# Designing a Minibinder for a PPOX Class Probable F420-Dependent Enzyme

Target, a PPOX class probable F420-dependent enzyme from Actinomycetes: MRGWADQRGERPALLGHGSWPTARVASSTVELTSHLPPSDRERVEARLRQNLMAWLTTVRPDGQPISVPVWFLMRDDASILIYSQPGKQKLHNIAANSRVSLGLDVTDIGRNIVRMEGIARVVDNEPAADRHPGYLAKYTERIAALFGTPERFAELFSTAVVVTPTKLHI

Starting binder: SAEEIRQILEQIARIFLDGSDEELEKLMKSGERSIRFSSGSESFTLPIPKDATLFQFQYSLLAFLERVLARYRRAKAQ

Co-folded model of the target and the binder:
């Protein structure tokens, strides 16, 4: 694949829907970053594993984009797991418009930008956060400091959202 | 105590990680100049920025959360 999307023979009408094959999504983090130079791939993959915060951009029904901070877990299959409290605006936005953007937090002049486009879905087939070993491994210290126990965090942040990235930019 | 500070951290984190735009906007436009977070003998006060955008307020919440987290860590180390 010459990049993470290999549909180069025709310009598929990404504007079309319904009758198209499912939009091409990365099946692994390696595939998601494969269009980058090798030195950038390693750095970006490390940031996706290690960065604690990302900005999730969703679109309100009136078309207004909004960005909120989230914790996230990048998984080996390229899916991104987010836990939310129920009833939040981002969940309503995702239900009405599944297209989202996810940008990793930057702290200075905007160097080392990592941002993704993707499709978000509220799901009911993920374990609760306190029973997700990969999520806990990433957030154990923050959960202890902020919520006391994983069980308390999972009680509060009980709605799972999965983002399937379609493009990654630096 | 450290546990009292942790209870305050939870209150802040729920707003920061999951505060609705509507909730945050109401706070910013309420006319109040600060929010006091208390538990037992511990208290921390978040200033409400005048004329800030929603994004600027979210960043001030993050800075506040990190400050209170640092205080928690110091209290735990004692």
């Amino acid at each position: 694949m010459r990049g993470w999307a290999d549909q180069r023979g025709e310009r598929p009408a990404l504007l079309g829907h319904g009758s198209w094959p499912t939009a091409r999504v990365a099946s692994s983090t390696v595939e998601l970053t494969s269009h980058l130079p090798p030195s950038d791939r390693e750095r970006v993959e490390a940031r996706l594993r290690q960065n604690l915060m990302a900005w999730l951009t969703t679109v309100r029904p009136d078309g207004q984009p909004i960005s909120v901070p989230v914790w996230f877990l990048m998984r080996d299959d390229a899916s991104i797991l987010i836990y939310s409290q129920p009833g939040k605006q981002k969940l309503h936005n995702i239900a009405a418009n599944s297209r989202v953007s996810l940008g990793l937090d930057v702290t200075d002049i905007g160097r080392n930008i990592v941002r993704m486009e993707g499709i978000a879905r509220v799901v009911d087939n993920e374990p609760a956060a306190d029973r997700h070993p990969g999520y806990l491994a990433k957030y154990t210290e923050r959960i202890a400091a902020l919520f006391g126990t994983p069980e308390r965090f999972a009680e509060l942040f009980s709605t799972a959202v999965v983002v399937t990235p379609t493009k990654l930019h630096i | 105590s450290a546990e009292e500070i942790r209870q305050i951290l939870e209150q802040i984190a729920r707003i920061f990680l999951d505060g609705s735009d509507e909730e945050l906007e109401k706070l910013m436009k309420s006319g109040e100049r600060s929010i006091r977070f208390s538990s037992g003998s511990e208290s921390f006060t978040l200033p409400i920025p005048k004329d800030a955008t929603l994004f600027q307020f979210q960043y001030s919440l993050l800075a506040f959360l990190e400050r209170v987290l640092a205080r928690y860590r110091r209290a735990k180390a004692q």

All structures and outcomes here are computed predictions, and none has been tested experimentally.

## 1. Q58N/Y59W

The first candidate, Q58N/Y59W in the binder's second helix, ranks about level with the starting design, which remains the reference (the best design so far). Both positions lie against W55 on a target strand, before and after mutation. Tryptophan lacks the hydroxyl of Y59, and the hydrogen bond to target D105 disappears. That bond may be worth little, or the larger ring may compensate.

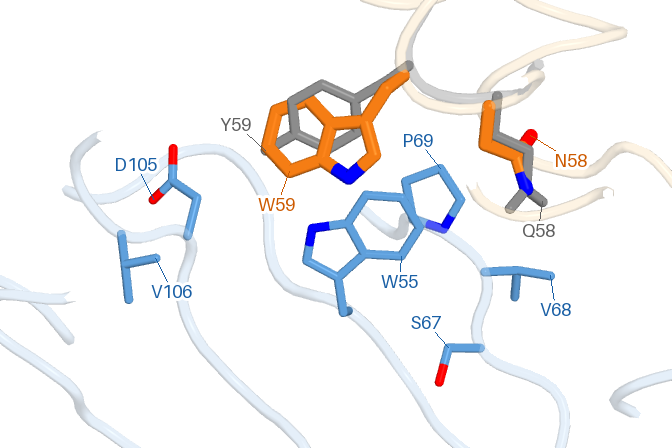
Q58N/Y59W near target W55 and D105, with old side chains in gray, new ones in orange and target residues in blue. Only one of the repeated predictions is pictured each time, with dashes for its possible hydrogen bonds; the text goes by what most predictions agree on, which may be fewer bonds.

## 2. L9K/L17N/L65H

L9K/L17N/L65H is computed to be strongly unfavorable and is discarded. In the reference, first-helix residues L9 and L17 rest on hydrophobic target side chains: L9 on L146, and L17 on W71, F147 and F157. Binder L65, in the second helix, only grazes target L146. The candidate cannot be placed reliably on the target. Replacing leucines with polar or charged groups plausibly spoils this nonpolar fit, though no single mutation can be blamed.

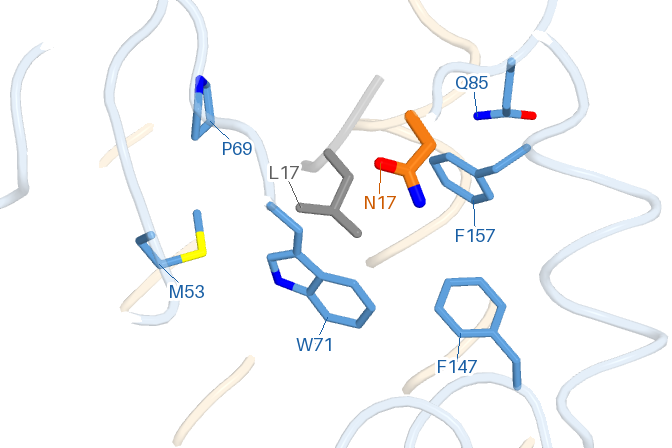
L17N, laid onto the earlier pose, with target W71, F147 and F157.

## 3. R14M/E25D

R14M/E25D comes out ahead in the prediction and becomes the reference. Binder R14, in the first helix, hydrogen-bonds to target Q85 but sits close to the like charge of target R152. Methionine gives up the side-chain hydrogen bond, keeps the backbone one, and lies against target Q85, L156 and F157. Binder position 25 makes no lasting contact in either form. Relief of repulsion and better nonpolar packing at position 14 are the likely explanation, although the mutations are not tested separately.

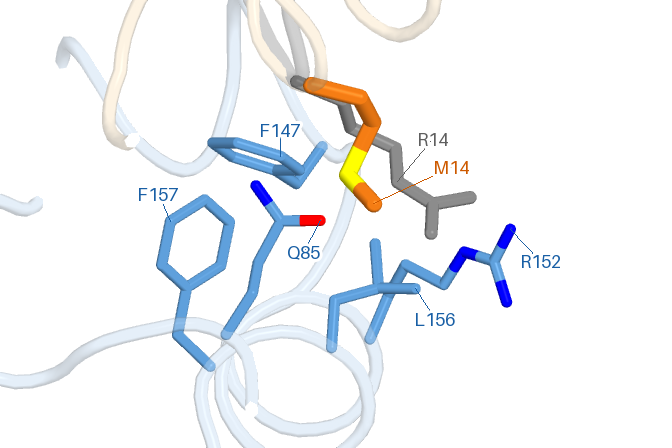
R14M among target Q85, R152, L156 and F157.

## 4. L62A

L62A leaves the predicted ranking essentially unchanged and is not kept. This second-helix position has no persistent contact with the target as leucine or alanine, which may explain why shortening it is tolerated.

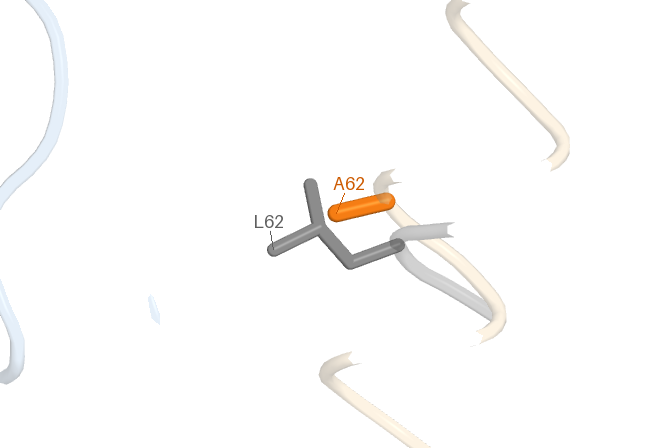
L62A, with no target residue close enough to draw.

## 5. S20A

With S20A the modelled interaction gets much stronger, and the candidate becomes the reference. The serine, in the first helix, merely brushes target K88, and alanine makes no stable contact. The gains appear elsewhere. Binder E22 forms a salt bridge with target K88 and a hydrogen bond to the Q89 backbone, while binder E10 adds packing against target R152. This suggests an indirect effect on how the helix sits, since contacts at position 20 do not explain the result.

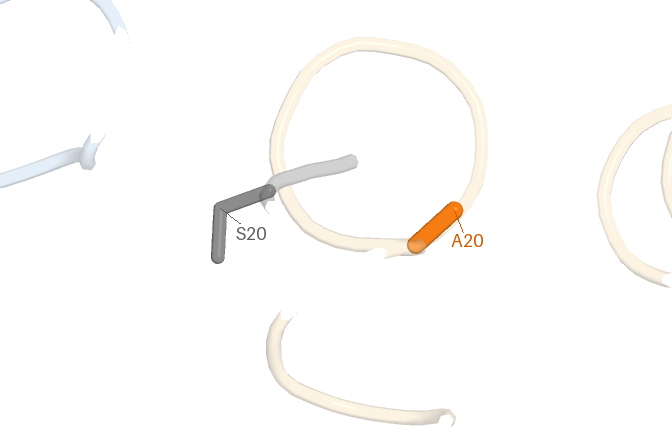
S20A, with the old binder laid onto the new pose and no target residue close enough to draw.

## 6. L54Y/Q58E

L54Y/Q58E underperforms in silico and is dropped. In the second helix, tyrosine loses the marginal contact of L54 with target I66. Glutamate at 58 still meets target W55 and reaches P69, but the hydrogen bond from Q58 to the target S67 backbone is gone. Glutamine's amide can donate a hydrogen bond whereas a carboxylate cannot, which may account for part of the decline.

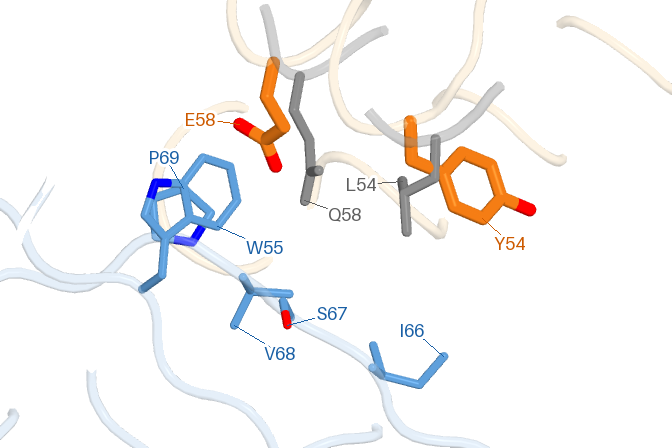
Q58E and L54Y beside target W55, I66, S67 and P69.

## 7. F16L/L17H/D21F

F16L/L17H/D21F, all in the first helix, ranks far worse, so the reference stands. Leucine at 16 preserves the contact with target P69, and phenylalanine at 21 finds target I66. Histidine at 17 retains target W71 and F157, adds M53 and V70, and hydrogen-bonds to W71. However, binder D18 loses its packing on target S84 and F157, and the salt bridge from binder E22 to target K88 breaks. New contacts need not mean improvement: a polar ring in a nonpolar site, or the disturbance to its neighbors, may outweigh them.

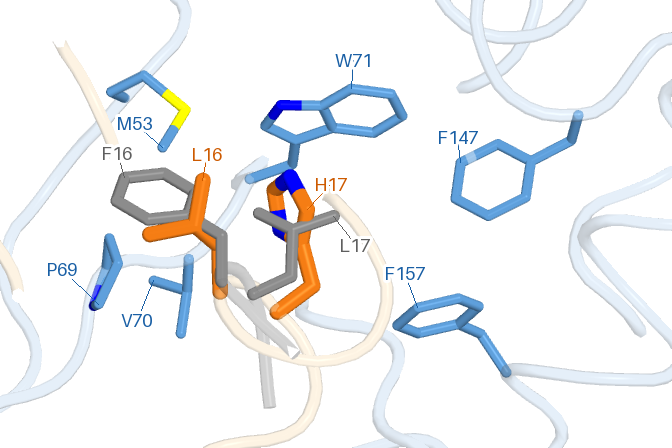
L17H and F16L with target M53, P69, V70, W71 and F157.

## 8. L9I/E10D/E22D

L9I/E10D/E22D falls far behind in the prediction and is rejected. In the reference, binder L9 touches target L146. Binder E10 shares a backbone hydrogen bond with that residue, lies along target F147 and L156, and pairs with R152, while binder E22 pairs with target K88. The candidate has no dependable binding position, so its contacts cannot be read. Even conservative changes alter geometry: aspartate may be too short for these salt bridges, and beta-branched isoleucine suits a helix less well than leucine.

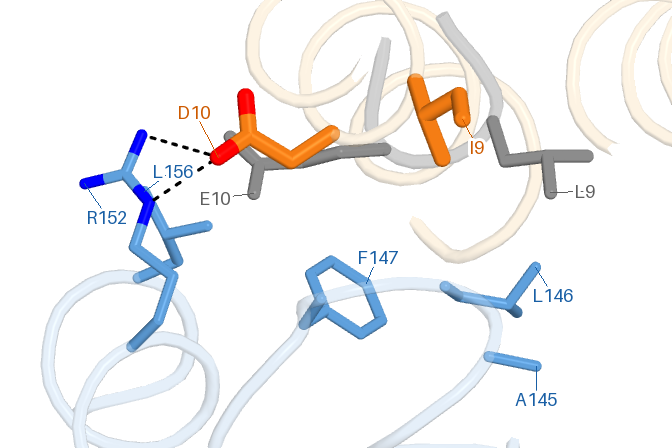
E10D and L9I near target L146, F147, R152 and L156.

## 9. D18H/L54D

The modelled interaction gets weaker with D18H/L54D, and neither mutation is retained. Binder D18, in the first helix, hydrogen-bonds to target S84 and the Q85 backbone and forms a salt bridge with K90. Histidine keeps a bond to S84 and gains others involving target Y83 and K90, but loses the Q85 bond and the charge pairing. Binder position 54 stays at the fringe of target I66. The lost salt bridge is a plausible cause, though D54 may contribute.

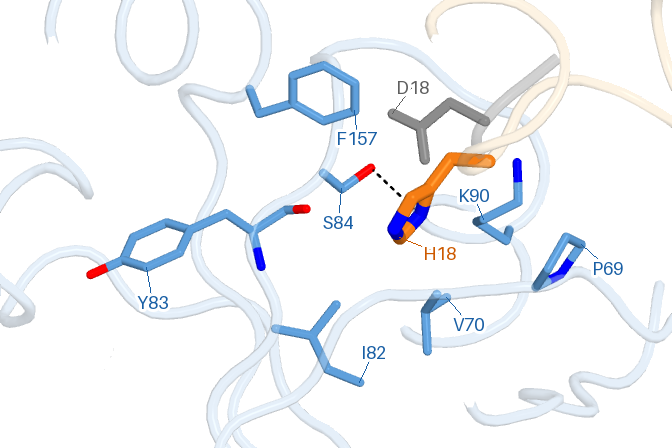
D18H with target V70, Y83, S84 and K90.

## 10. A20S/E23M/A63E

A20S/E23M/A63E outperforms the reference in silico and replaces it. The restored serine lightly touches target V68 and P69, and binder D18 loses its packing on target S84. Binder positions 23 and 63, in the first and second helices, make no sustained target contact before or after. These contacts do not explain the gain. Because this candidate reverses S20A, the value of alanine at 20 seems to depend on the surrounding sequence.

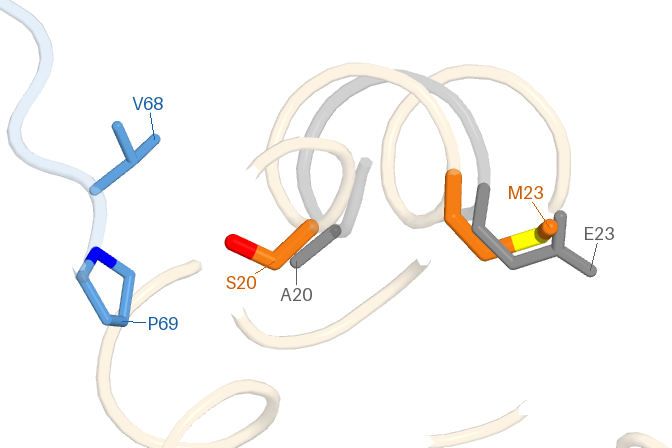
A20S and E23M, with target V68 and P69.

## 11. M14R/Q58R

M14R/Q58R is computed to be highly unfavorable and is set aside. Arginine at 14 regains its side-chain hydrogen bond to target Q85, along with its proximity to positively charged R152. Arginine at 58 leaves target W55 and the S67 backbone for V68 and P69. Binder D21 also loses target V68, and binder E22 loses its bonds to target K88 and Q89. From this candidate alone, either arginine could be responsible.

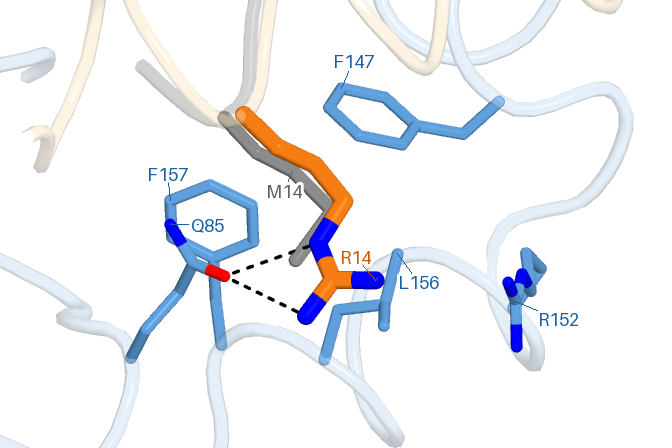
M14R near target Q85, R152 and L156.

## 12. Q58R

Q58R alone also ranks much worse, leaving the reference in place. Arginine touches target W55 this time but again lacks the hydrogen bond to the S67 backbone, and binder D21 and E22 suffer the same losses. Q58R is therefore sufficient for a large predicted penalty, perhaps because its long, charged side chain shifts the binder. The previous candidate consequently says little about M14R.

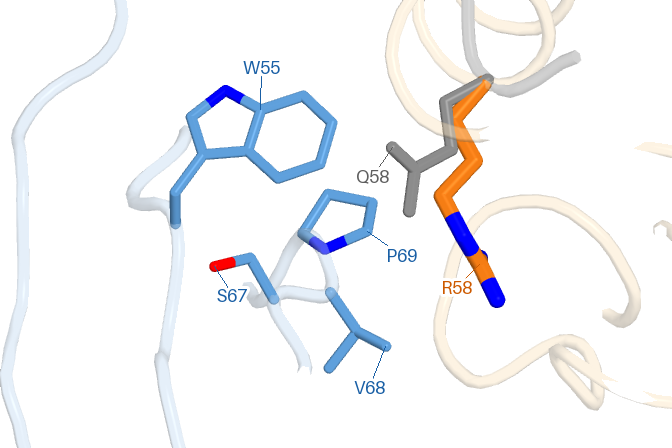
Q58R beside target W55, S67, V68 and P69.

## 13. E10Y/L17M/D18Y

E10Y/L17M/D18Y underperforms by a wide margin in silico and is not adopted. Its placement on the target is uncertain. The tyrosines remove the acids that pair with target R152 and K90 and put bulky rings in their place. Methionine remains hydrophobic but changes the shape presented to target V70, W71 and F157. Lost charge pairing is a reasonable explanation, and the effect of L17M itself is unresolved.

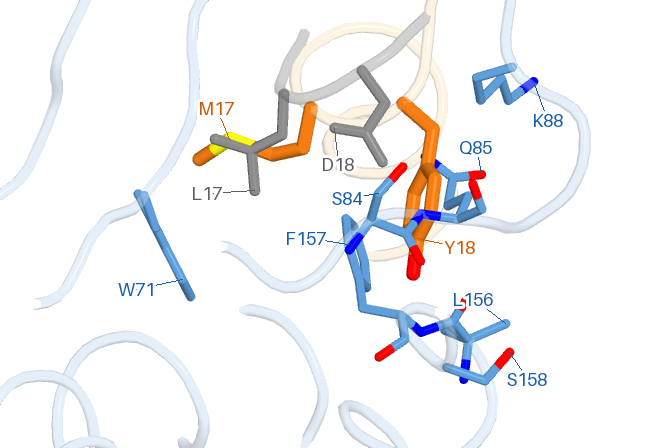
L17M and D18Y, laid onto the earlier pose, with target W71, S84, Q85 and F157.

## 14. R6M/S20R/L54A

R6M/S20R/L54A comes out far behind in the prediction and is discarded. Binder R6, early in the first helix, hydrogen-bonds to the backbone of target L146 and F147, which a methionine side chain cannot reproduce. Binder S20 and L54 only skim the target strand spanning I66 to P69. No trustworthy complex emerges. The missing R6 bonds could be the cause, as could crowding by arginine at 20.

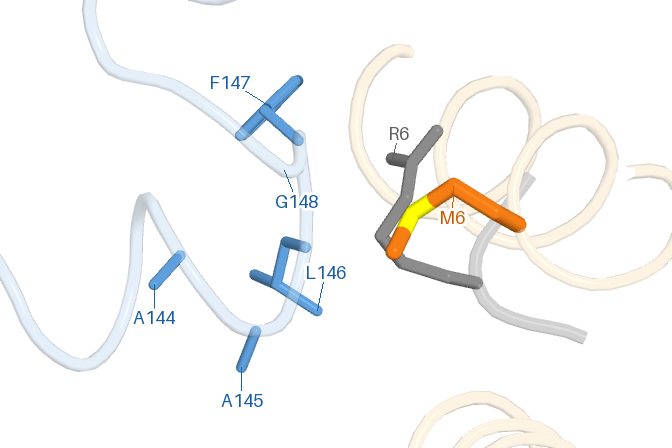
R6M beside target L146, F147 and G148.

## 15. R6S/L17G/E22D

R6S/L17G/E22D ranks far below the reference, which is retained. The prediction settles on no convincing arrangement, and all the mutations shorten interface side chains. Serine probably cannot reach the target backbone as R6 does, and aspartate may fall short of target K88. Glycine removes the side chain that rests on target V70, W71 and F157, and it tends to destabilize helices. Their individual costs cannot be separated.

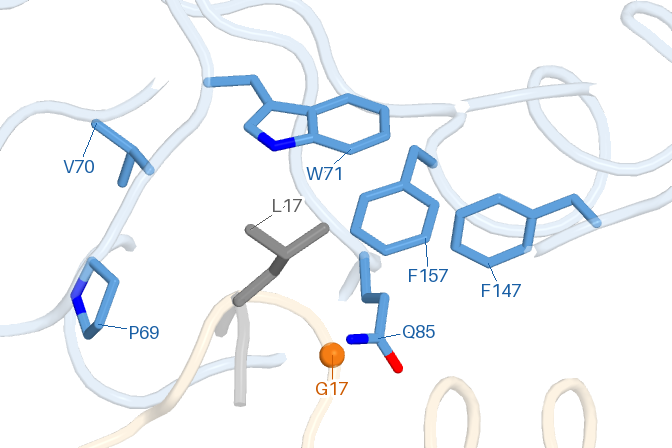
L17G, laid onto the earlier pose, with target V70, W71 and F157.

## 16. M14R/F16L

For M14R/F16L the modelled interaction gets weaker, and the reference holds. Leucine at 16 still contacts target P69, while arginine at 14 again bonds to target Q85 and approaches R152. Extra packing by binder D18 and Q58 does not rescue the candidate. The result fits the charge repulsion inferred in candidate 3, although the smaller side chain at 16 may share the blame.

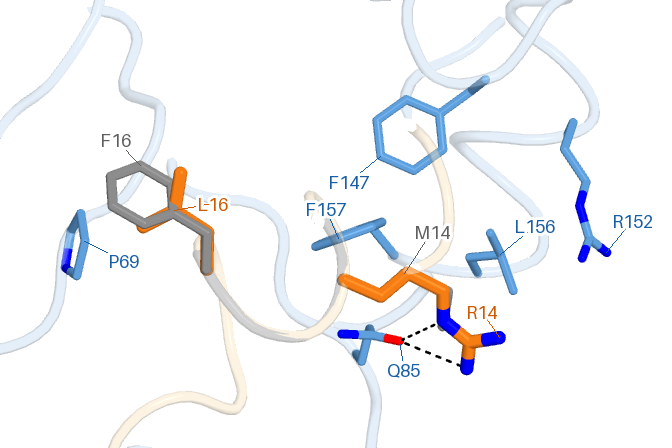
M14R/F16L with target P69, Q85, R152 and L156.

## The final design

Candidate 10 is the best overall. It carries R14M/E23M/E25D/A63E, with position 20 back at serine, and ranks far better than the start, with a confidently predicted interface.

Final sequence: SAEEIRQILEQIAMIFLDGSDEMLDKLMKSGERSIRFSSGSESFTLPIPKDATLFQFQYSLLEFLERVLARYRRAKAQ

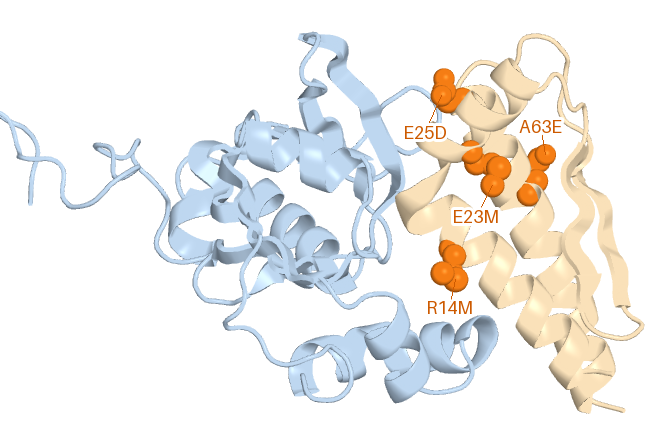
The final complex, with the target in pale blue, the binder in pale orange and side chains that differ from the start as orange spheres.

## What the predictions favor

The binder's first helix carries most of the interface. The predictions favor nonpolar side chains along its contact face: L9 and A13 against target L146 and F147, F16 against P69, and L17 against V70, W71 and F157. At position 14 they lean toward neutral methionine over arginine, close to target L156 and R152.

Around this face, the favored designs pair binder acids with target bases: E10 with R152, D18 with K90, and E22 with K88. Binder R6 supplies hydrogen bonds to the target backbone at L146 and F147. In the second helix, F55 and Q58 meet target W55, and the neutral amide of Q58 also bonds to the S67 backbone.

The clearest mutation to avoid is Q58R. The predictions also disfavor candidates with polar residues or glycine at 17, shortened or removed acids at 10, 18 and 22, or a replacement for R6, though that evidence comes from combined mutations. Positions 20, 23 and 63 make little or no contact yet feature in improved candidates, so changes there are best judged in the context of the whole sequence.